# An antibody Fv against the PCSK9 inhibitor I9 domain

The starting design was an antibody Fv set against a largely helical surface of the inhibitor I9 domain of bonobo (Pan paniscus) proprotein convertase subtilisin/kexin type 9, or PCSK9. Every structure and binding effect described here was predicted by computation, not measured.

Target: TYVVVLKEETHLSQSERTARRLQAQAAHRGYLTKILHVFHGLLPGFLVKMSGDLLELALKLPHVDYIEEDSSV

Starting design: VH: EVQLVQSGAEVKKPGSSVKVSCKASGGTFNRYEYSWVRQAPGQGLEWMGVIFLIDDYTNYAQKFQGRVTITADESTSTAYMELSSLRSEDTAVYYCARGEVTNPALESWGQGTLVTVSS VL: NFMLTQPHSVSESPGKTVTISCTRSSGDVELFYVQWYQQRPGSAPTTVIYELDNRPSGVPDRFSGSIDSSSNSASLTISGLKTEDEADYYCQSESDDGDNGVFGGGTKLTVL

The predicted pose of the binder on its target:
Amino acid sequence: TYVVVLKEETHLSQSERTARRLQAQAAHRGYLTKILHVFHGLLPGFLVKMSGDLLELALKLPHVDYIEEDSSV
Amino acid sequence: EVQLVQSGAEVKKPGSSVKVSCKASGGTFNRYEYSWVRQAPGQGLEWMGVIFLIDDYTNYAQKFQGRVTITADESTSTAYMELSSLRSEDTAVYYCARGEVTNPALESWGQGTLVTVSS
Amino acid sequence: NFMLTQPHSVSESPGKTVTISCTRSSGDVELFYVQWYQQRPGSAPTTVIYELDNRPSGVPDRFSGSIDSSSNSASLTISGLKTEDEADYYCQSESDDGDNGVFGGGTKLTVL
Repeated sequence: TYVVVLKEETHLSQSERTARRLQAQAAHRGYLTKILHVFHGLLPGFLVKMSGDLLELALKLPHVDYIEEDSSV
Repeated sequence: EVQLVQSGAEVKKPGSSVKVSCKASGGTFNRYEYSWVRQAPGQGLEWMGVIFLIDDYTNYAQKFQGRVTITADESTSTAYMELSSLRSEDTAVYYCARGEVTNPALESWGQGTLVTVSS
Repeated sequence: NFMLTQPHSVSESPGKTVTISCTRSSGDVELFYVQWYQQRPGSAPTTVIYELDNRPSGVPDRFSGSIDSSSNSASLTISGLKTEDEADYYCQSESDDGDNGVFGGGTKLTVL
């Protein structure tokens, strides 16, 4: 499970679209993904269950700042 | 199966403004984005801008920045596009189109509104 | 700031297959998926493909989308051409920041 953190000024609509874009691109590559939560406010981003193989792809998406692994959840 | 009904054709003078409406029927209004796309006679489609209703975020093509304003009224399920400082080259059919926030596809298109700018 | 380039026109016979290309001048076509719209004369556009290869409800499966990363292009393929497919076709994608839409110049499909 990963926390995809987007840049500070990112709007909720952009966060949801970026999460959808990740799912679409992952599905095209034969990977399953699940968006668990889309954050709003101080920390734009989303929580996604996905393979670590997708980290390079996710880092290239618009508005992505950094990605953290959330192994505690 | 959503229907987008736009306001009627308009004839405008150079230097004036036009505001085109796009009334949506059916579905939950706030889950959608509304885009405006125009088409000059005999020309292709030109993207103008978008409003996302979940957070009222708007974004405009650079060409129209400063002249276009896109708004929405949730109580009437109506999106609006206003274009100011009209010129003859703004003569076009103006389309509204609707998609879900999480899906970049424009699922439904309005019938188009012809705006003619002439002296 | 990028362009989507389409052929101006294509033609093919009923029952055959046609492919319309859409080449992105900058930014990776794999990261900025292409949508395809059909416009018949005098009508509003309709969506035939979104997010590379998805069809909206009601679009026949003879419409398909694909990409070619080596040429940084997307393609709309229409098999089993029917005279009703005669229309203008536009590709659309997003700017590098994902915020702006951009259309290709359009392709007139003639079914002979």

Numbering is sequential along each chain, and binder residues are marked VH or VL.

VH covered the target from His11 to Arg20, while VL extended to target Gln25, His28, Arg29, Lys60 and His63. The surface was rich in arginine, which the binder met with glutamates: VH Glu33 paired with target Arg17, VL Glu51 with Arg20, VL Glu94 with Arg17 and Arg21, and VL Glu30 with Arg29. Each candidate was made from, and compared with, the best design so far, called the incumbent.

## Asparagine in place of VH Arg31, aspartate in place of VL Leu31

VH Arg31 had no lasting target contact. VL Leu31 lay against target Lys60, and its backbone hydrogen-bonded to Gln25. The candidate underperformed badly in silico and was dropped. It could not be placed reliably on the target, so contacts could not show which mutation was responsible.

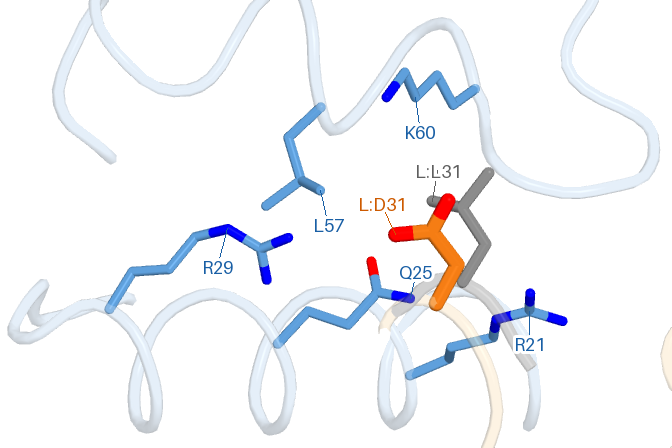
Aspartate (orange) in place of VL Leu31 (gray), with target Arg21, Gln25, Arg29, Leu57 and Lys60 in blue. Only one of the repeated predictions is pictured each time, with dashes for its possible hydrogen bonds; the text goes by what most predictions agree on, which may be fewer bonds.

## Tyrosine in place of VH Thr102

VH Thr102, in CDR-H3, rested against target Arg20. The mutation was expected to leave affinity about the same, and the incumbent stayed. The tyrosine lay on target Glu16 and bonded to Arg20 through its backbone. Losses elsewhere, including the bond from VL Glu30 to target Gln25, may have offset these gains.

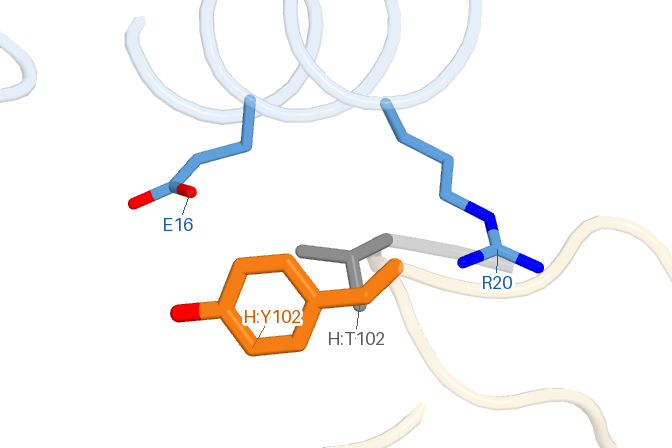
Tyrosine in place of VH Thr102, with target Glu16 and Arg20.

## Aspartate in place of VL Leu31

The CDR-L1 leucine that touched target Lys60 and Gln25 was now mutated alone. This was expected to reduce affinity and was not kept. Aspartate retained the backbone bond to Gln25 and formed a salt bridge with Lys60, but VL Glu30 and Tyr33 lost their contacts with target Gln25, and target Arg20 switched from VL Glu51 to VH Glu33. A charge pair may have been a poor trade for nonpolar packing along the lysine.

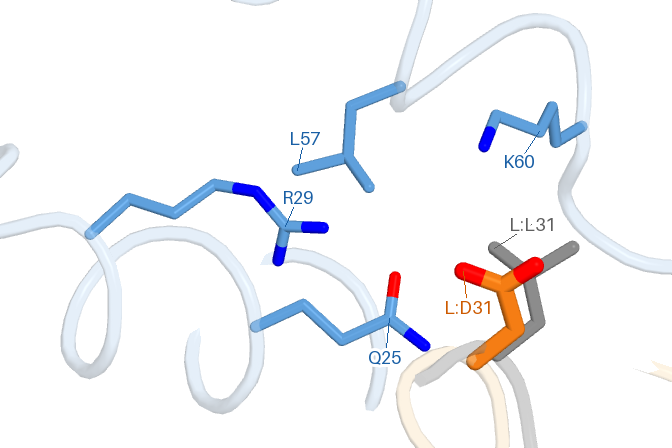
Aspartate in place of VL Leu31, with target Gln25, Arg29, Leu57 and Lys60.

## Threonine in place of VH Asp55

VH Asp55, in CDR-H2, hydrogen-bonded to the backbone of target Leu12 and Ser13 and to the Ser13 side chain. The candidate underperformed the incumbent in silico and was set aside. Threonine merely leaned on Leu12, and neighbouring VH Ile54 lost contact with both target residues. A carboxylate suits the exposed backbone amides at the start of a helix, a role threonine probably could not fill here.

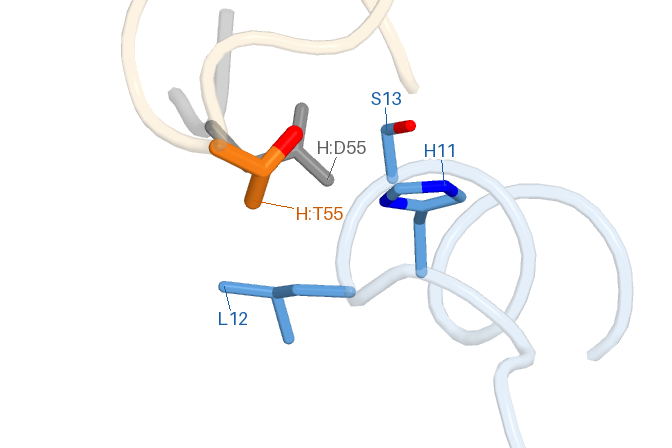
Threonine in place of VH Asp55, with target His11, Leu12 and Ser13.

## Tyrosine in place of VL Glu94

VL Glu94, in CDR-L3, formed salt bridges with target Arg17 and Arg21. The mutation was expected to enhance affinity, and the candidate became the incumbent. Tyrosine only grazed those arginines, while VL Phe32 gained a contact with target Pro62. The ring may have helped settle the VL loops, but the contacts did not fully explain why giving up the salt bridges paid off.

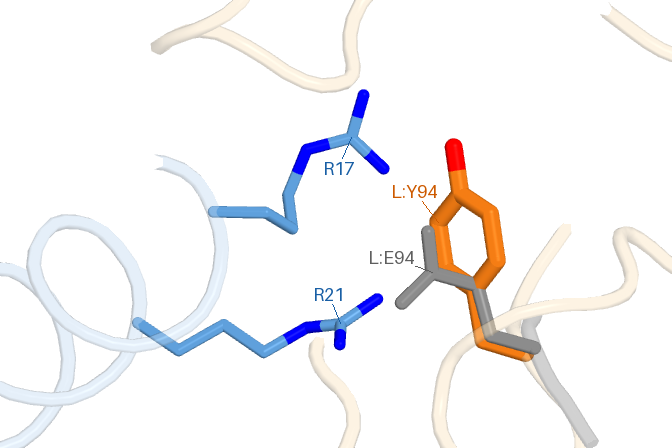
Tyrosine in place of VL Glu94, with target Arg17 and Arg21.

## Serine in place of VH Phe29, asparagine in place of VH Arg31

Neither CDR-H1 residue touched the target consistently. The candidate slightly outperformed the incumbent in silico, and both mutations were carried forward alongside VL Tyr94. The new residues made no lasting contact either, leaving the gain unexplained. Less positive charge facing an arginine-rich target might have helped, but neither mutation could be credited separately.

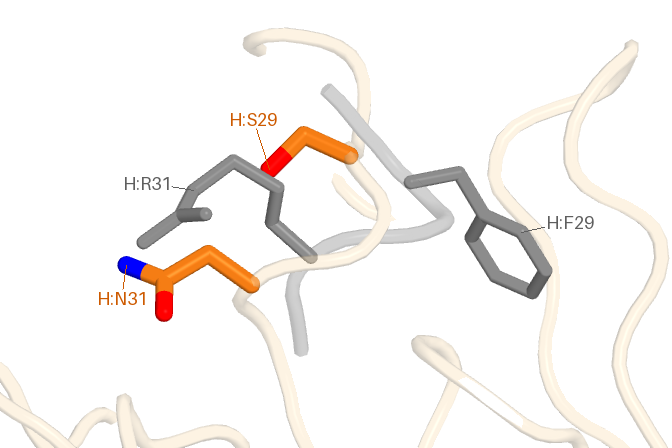
Serine in place of VH Phe29 and asparagine in place of VH Arg31, with no target residue near enough to draw.

## Asparagine in place of VH Tyr57

VH Tyr57, in CDR-H2, lay across target His11 and Gln14 and hydrogen-bonded to the latter. The candidate roughly matched the incumbent in silico and was not adopted. Asparagine still touched His11 and bonded to target Ser13 instead, while VL Glu30 lost its salt bridge with target Arg29. The aromatic ring appeared dispensable.

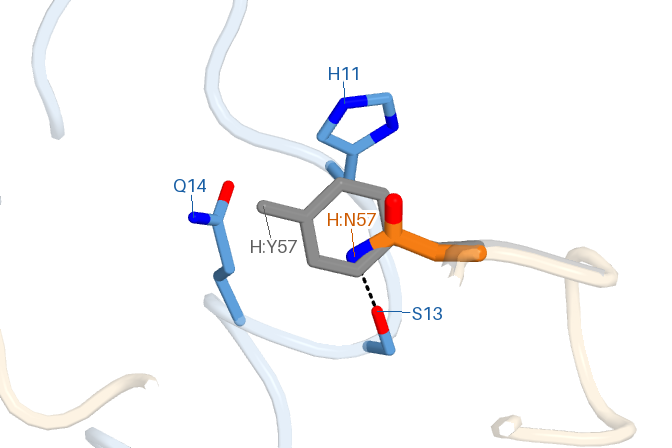
Asparagine in place of VH Tyr57, with target His11, Ser13 and Gln14.

## Serine in place of VL Glu30, tyrosine in place of VL Gly98

VL Glu30 paired with target Arg29 and made a backbone bond to Gln25. In the incumbent, the backbone of VL Gly98 bonded to target Arg17 and Arg21. Together the mutations were expected to reduce affinity sharply, and both were discarded. No dependable binding mode emerged. A bulky ring may have disrupted a turn that needed glycine, although the lost charge could also have mattered.

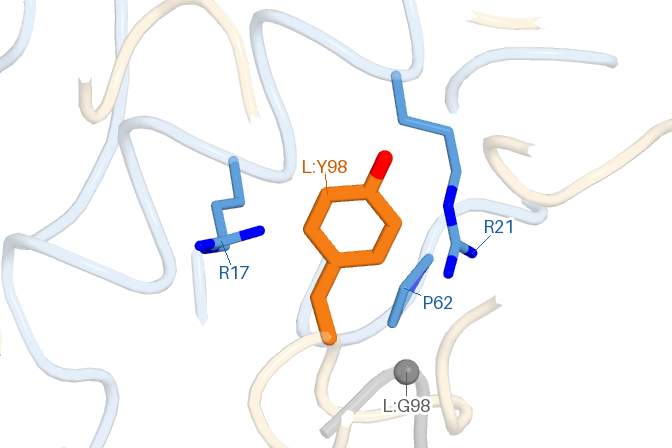
Tyrosine in place of VL Gly98, with target Arg17, Arg21 and Pro62.

## Aspartate in place of VH Phe52, glutamate in place of VH Thr102

VH Phe52 pressed against target Ser13 and Arg17, while VH Thr102 now only brushed target Glu16 and Arg20. The candidate underperformed by a wide margin in silico, leaving the incumbent in place. Its position on the target was uncertain. Losing the ring or crowding more acids among existing ones could have been the cause, but the mutations were not tried separately.

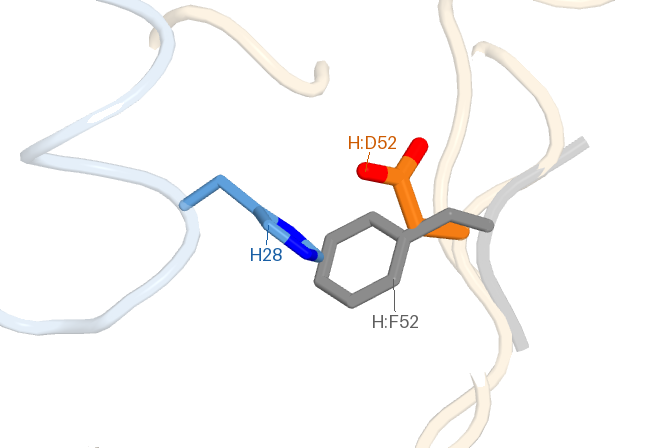
Aspartate in place of VH Phe52, with target His28 and the old binder overlaid on the new pose.

## Tryptophan in place of VL Asp97

VL Asp97, in CDR-L3, bonded to target His63 through its backbone. The mutation was expected to reduce affinity greatly and was rejected. The modelled complex was too uncertain to interpret. Although the original contact used only the backbone, the loop's shape may have depended on a small or acidic side chain.

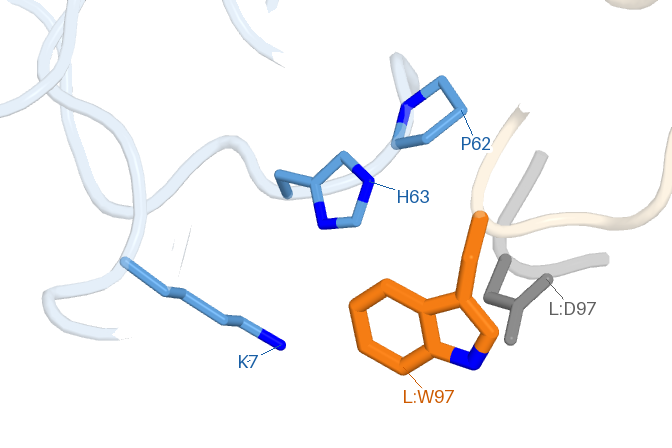
Tryptophan in place of VL Asp97, with target Lys7, Pro62 and His63.

## Threonine in place of VL Asp99

VL Asp99, in the same loop, hydrogen-bonded to target Gln14 and His63. In silico the candidate underperformed severely, and the incumbent stood. No trustworthy placement was found. Threonine can form hydrogen bonds, but its neutral hydroxyl probably could not link these separate stretches of the target as the carboxylate had.

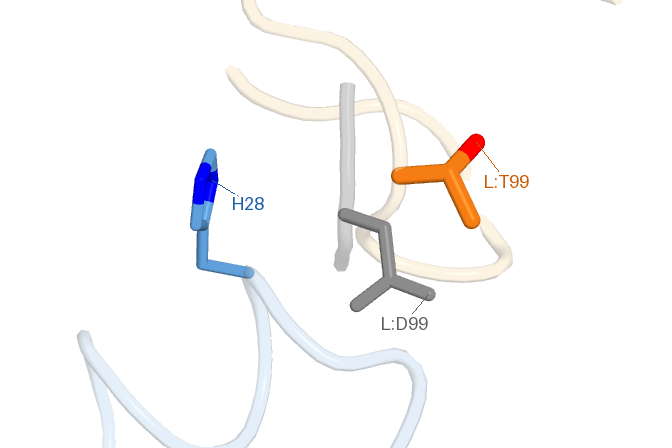
Threonine in place of VL Asp99, with target His28 and the old binder superposed on the new pose.

## Tryptophan in place of VH Val101

In the incumbent, VH Val101 of CDR-H3 sat against target Glu16 and Arg17. The mutation was expected to reduce affinity, so valine stayed. Tryptophan hydrogen-bonded to Glu16 and lay against it and target Arg20, but no longer touched Arg17. The added contacts did not account for the result, though the large ring may have fitted the helix less comfortably.

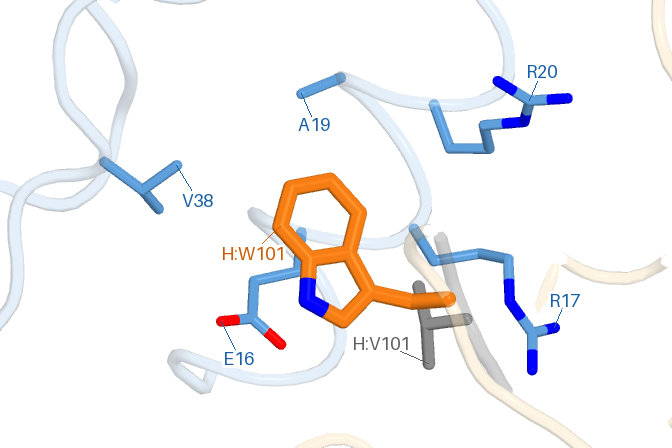
Tryptophan in place of VH Val101, with target Glu16, Arg17, Ala19, Arg20 and Val38.

## Lysine in place of VL Asp99

This mutation reversed the charge of the residue bonded to target Gln14 and His63. The candidate heavily underperformed the incumbent in silico and was dropped. Its binding mode was unresolved. Lysine's charged amine cannot accept hydrogen bonds, and the target's arginines may also have repelled it.

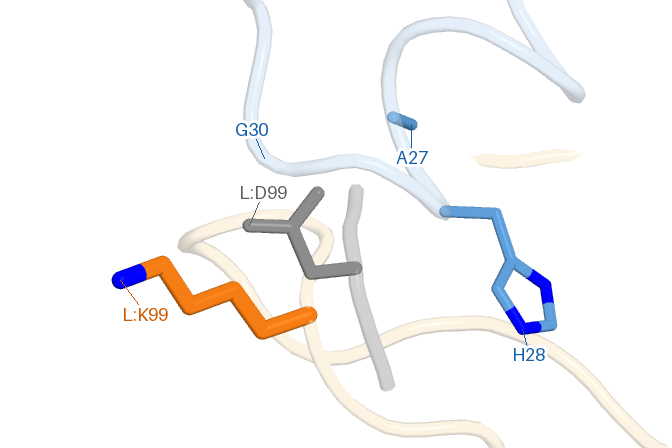
Lysine in place of VL Asp99, with target Ala27, His28 and Gly30 and the old binder overlaid on the new pose.

## Valine in place of VH Tyr57

VH Tyr57 still contacted target His11 and Gln14. Valine was expected to make little difference to affinity and was not carried forward. It touched only His11, and VL Asp99 lost its bond to target His63, while CDR-H3 gained backbone bonds to target Arg17 and Arg20. As with asparagine, a smaller residue that reached His11 seemed sufficient.

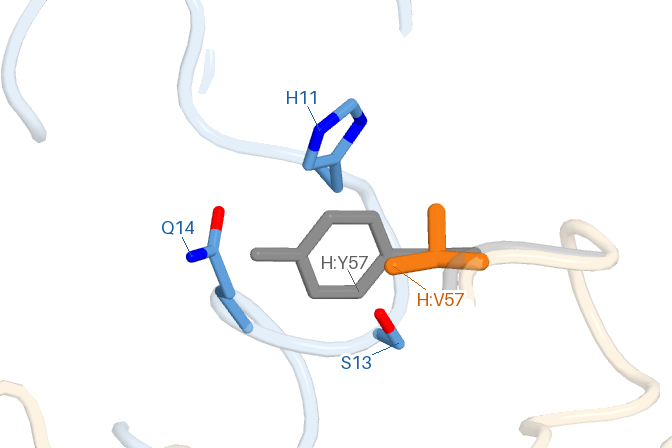
Valine in place of VH Tyr57, with target His11, Ser13 and Gln14.

## Tyrosine in place of VH Phe52

VH Phe52, in CDR-H2, lay against target Ser13 and Arg17. The candidate outperformed the incumbent in silico and replaced it. Tyrosine kept the Ser13 contact, lost the one with Arg17 and showed no new hydrogen bond to the target. The contacts thus did not explain the gain, though a hydroxyl may have suited these polar surroundings.

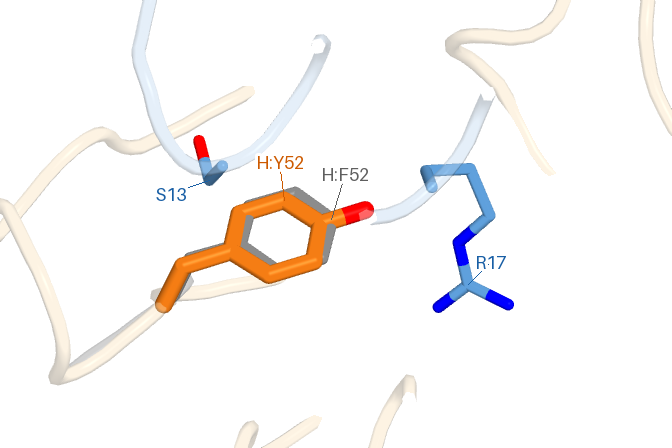
Tyrosine in place of VH Phe52, with target Ser13 and Arg17.

## Alanine in place of VL Asp99

In the new incumbent, VL Asp99 still bonded to target Gln14 and His63. Alanine was expected to reduce affinity drastically and was not kept. The Fv had no well-defined position on the target. Since even a small neutral residue fared poorly, the missing carboxylate was the likeliest cause shared with threonine and lysine.

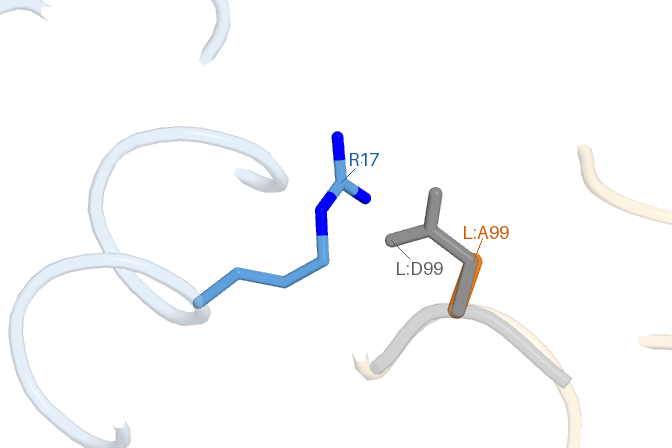
Alanine in place of VL Asp99, with target Arg17 and the old binder superposed on the new pose.

## The resulting design

The best design carried serine in place of VH Phe29, asparagine in place of VH Arg31, tyrosine in place of VH Phe52 and tyrosine in place of VL Glu94. It far outperformed the starting design in silico, and its interface was predicted with moderate confidence.

Final design: VH: EVQLVQSGAEVKKPGSSVKVSCKASGGTSNNYEYSWVRQAPGQGLEWMGVIYLIDDYTNYAQKFQGRVTITADESTSTAYMELSSLRSEDTAVYYCARGEVTNPALESWGQGTLVTVSS VL: NFMLTQPHSVSESPGKTVTISCTRSSGDVELFYVQWYQQRPGSAPTTVIYELDNRPSGVPDRFSGSIDSSSNSASLTISGLKTEDEADYYCQSYSDDGDNGVFGGGTKLTVL

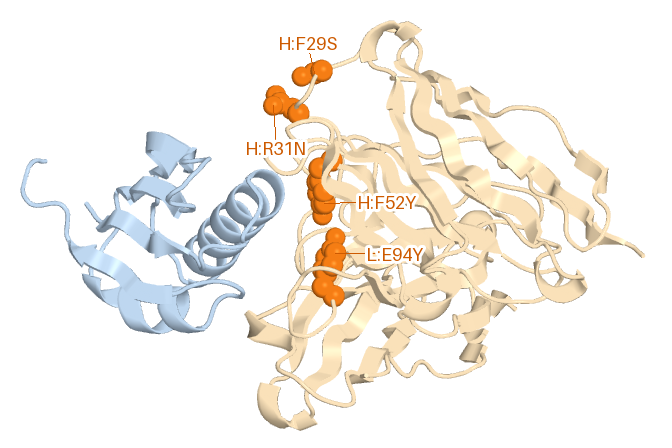
The whole final complex, with the target pale blue, the binder pale orange and side chains that differ from the start as orange spheres.

## What the predictions favored

The predictions favored aspartate at VL 99, facing target Gln14 and His63, and at VH 55, facing target Leu12 and Ser13. They preferred tyrosine to the original residues at VH 52 and VL 94, nonpolar leucine at VL 31 against target Lys60, and compact valine at VH 101. VH 57 tolerated smaller residues, and VH 102 tolerated tyrosine.

VH Glu33, VL Glu51 and VL Glu30 remained paired with target Arg17, Arg20 and Arg29, respectively, and the rings of VL Phe32 and Tyr33 covered the target from Arg21 to His28, though none was tested alone. Extra acids were no shortcut on this basic surface: the candidates that added them underperformed in silico. The predictions also argued against replacing either key aspartate, against tryptophan at VH 101 or VL 97, and against the combination of serine at VL 30 with tyrosine at VL 98.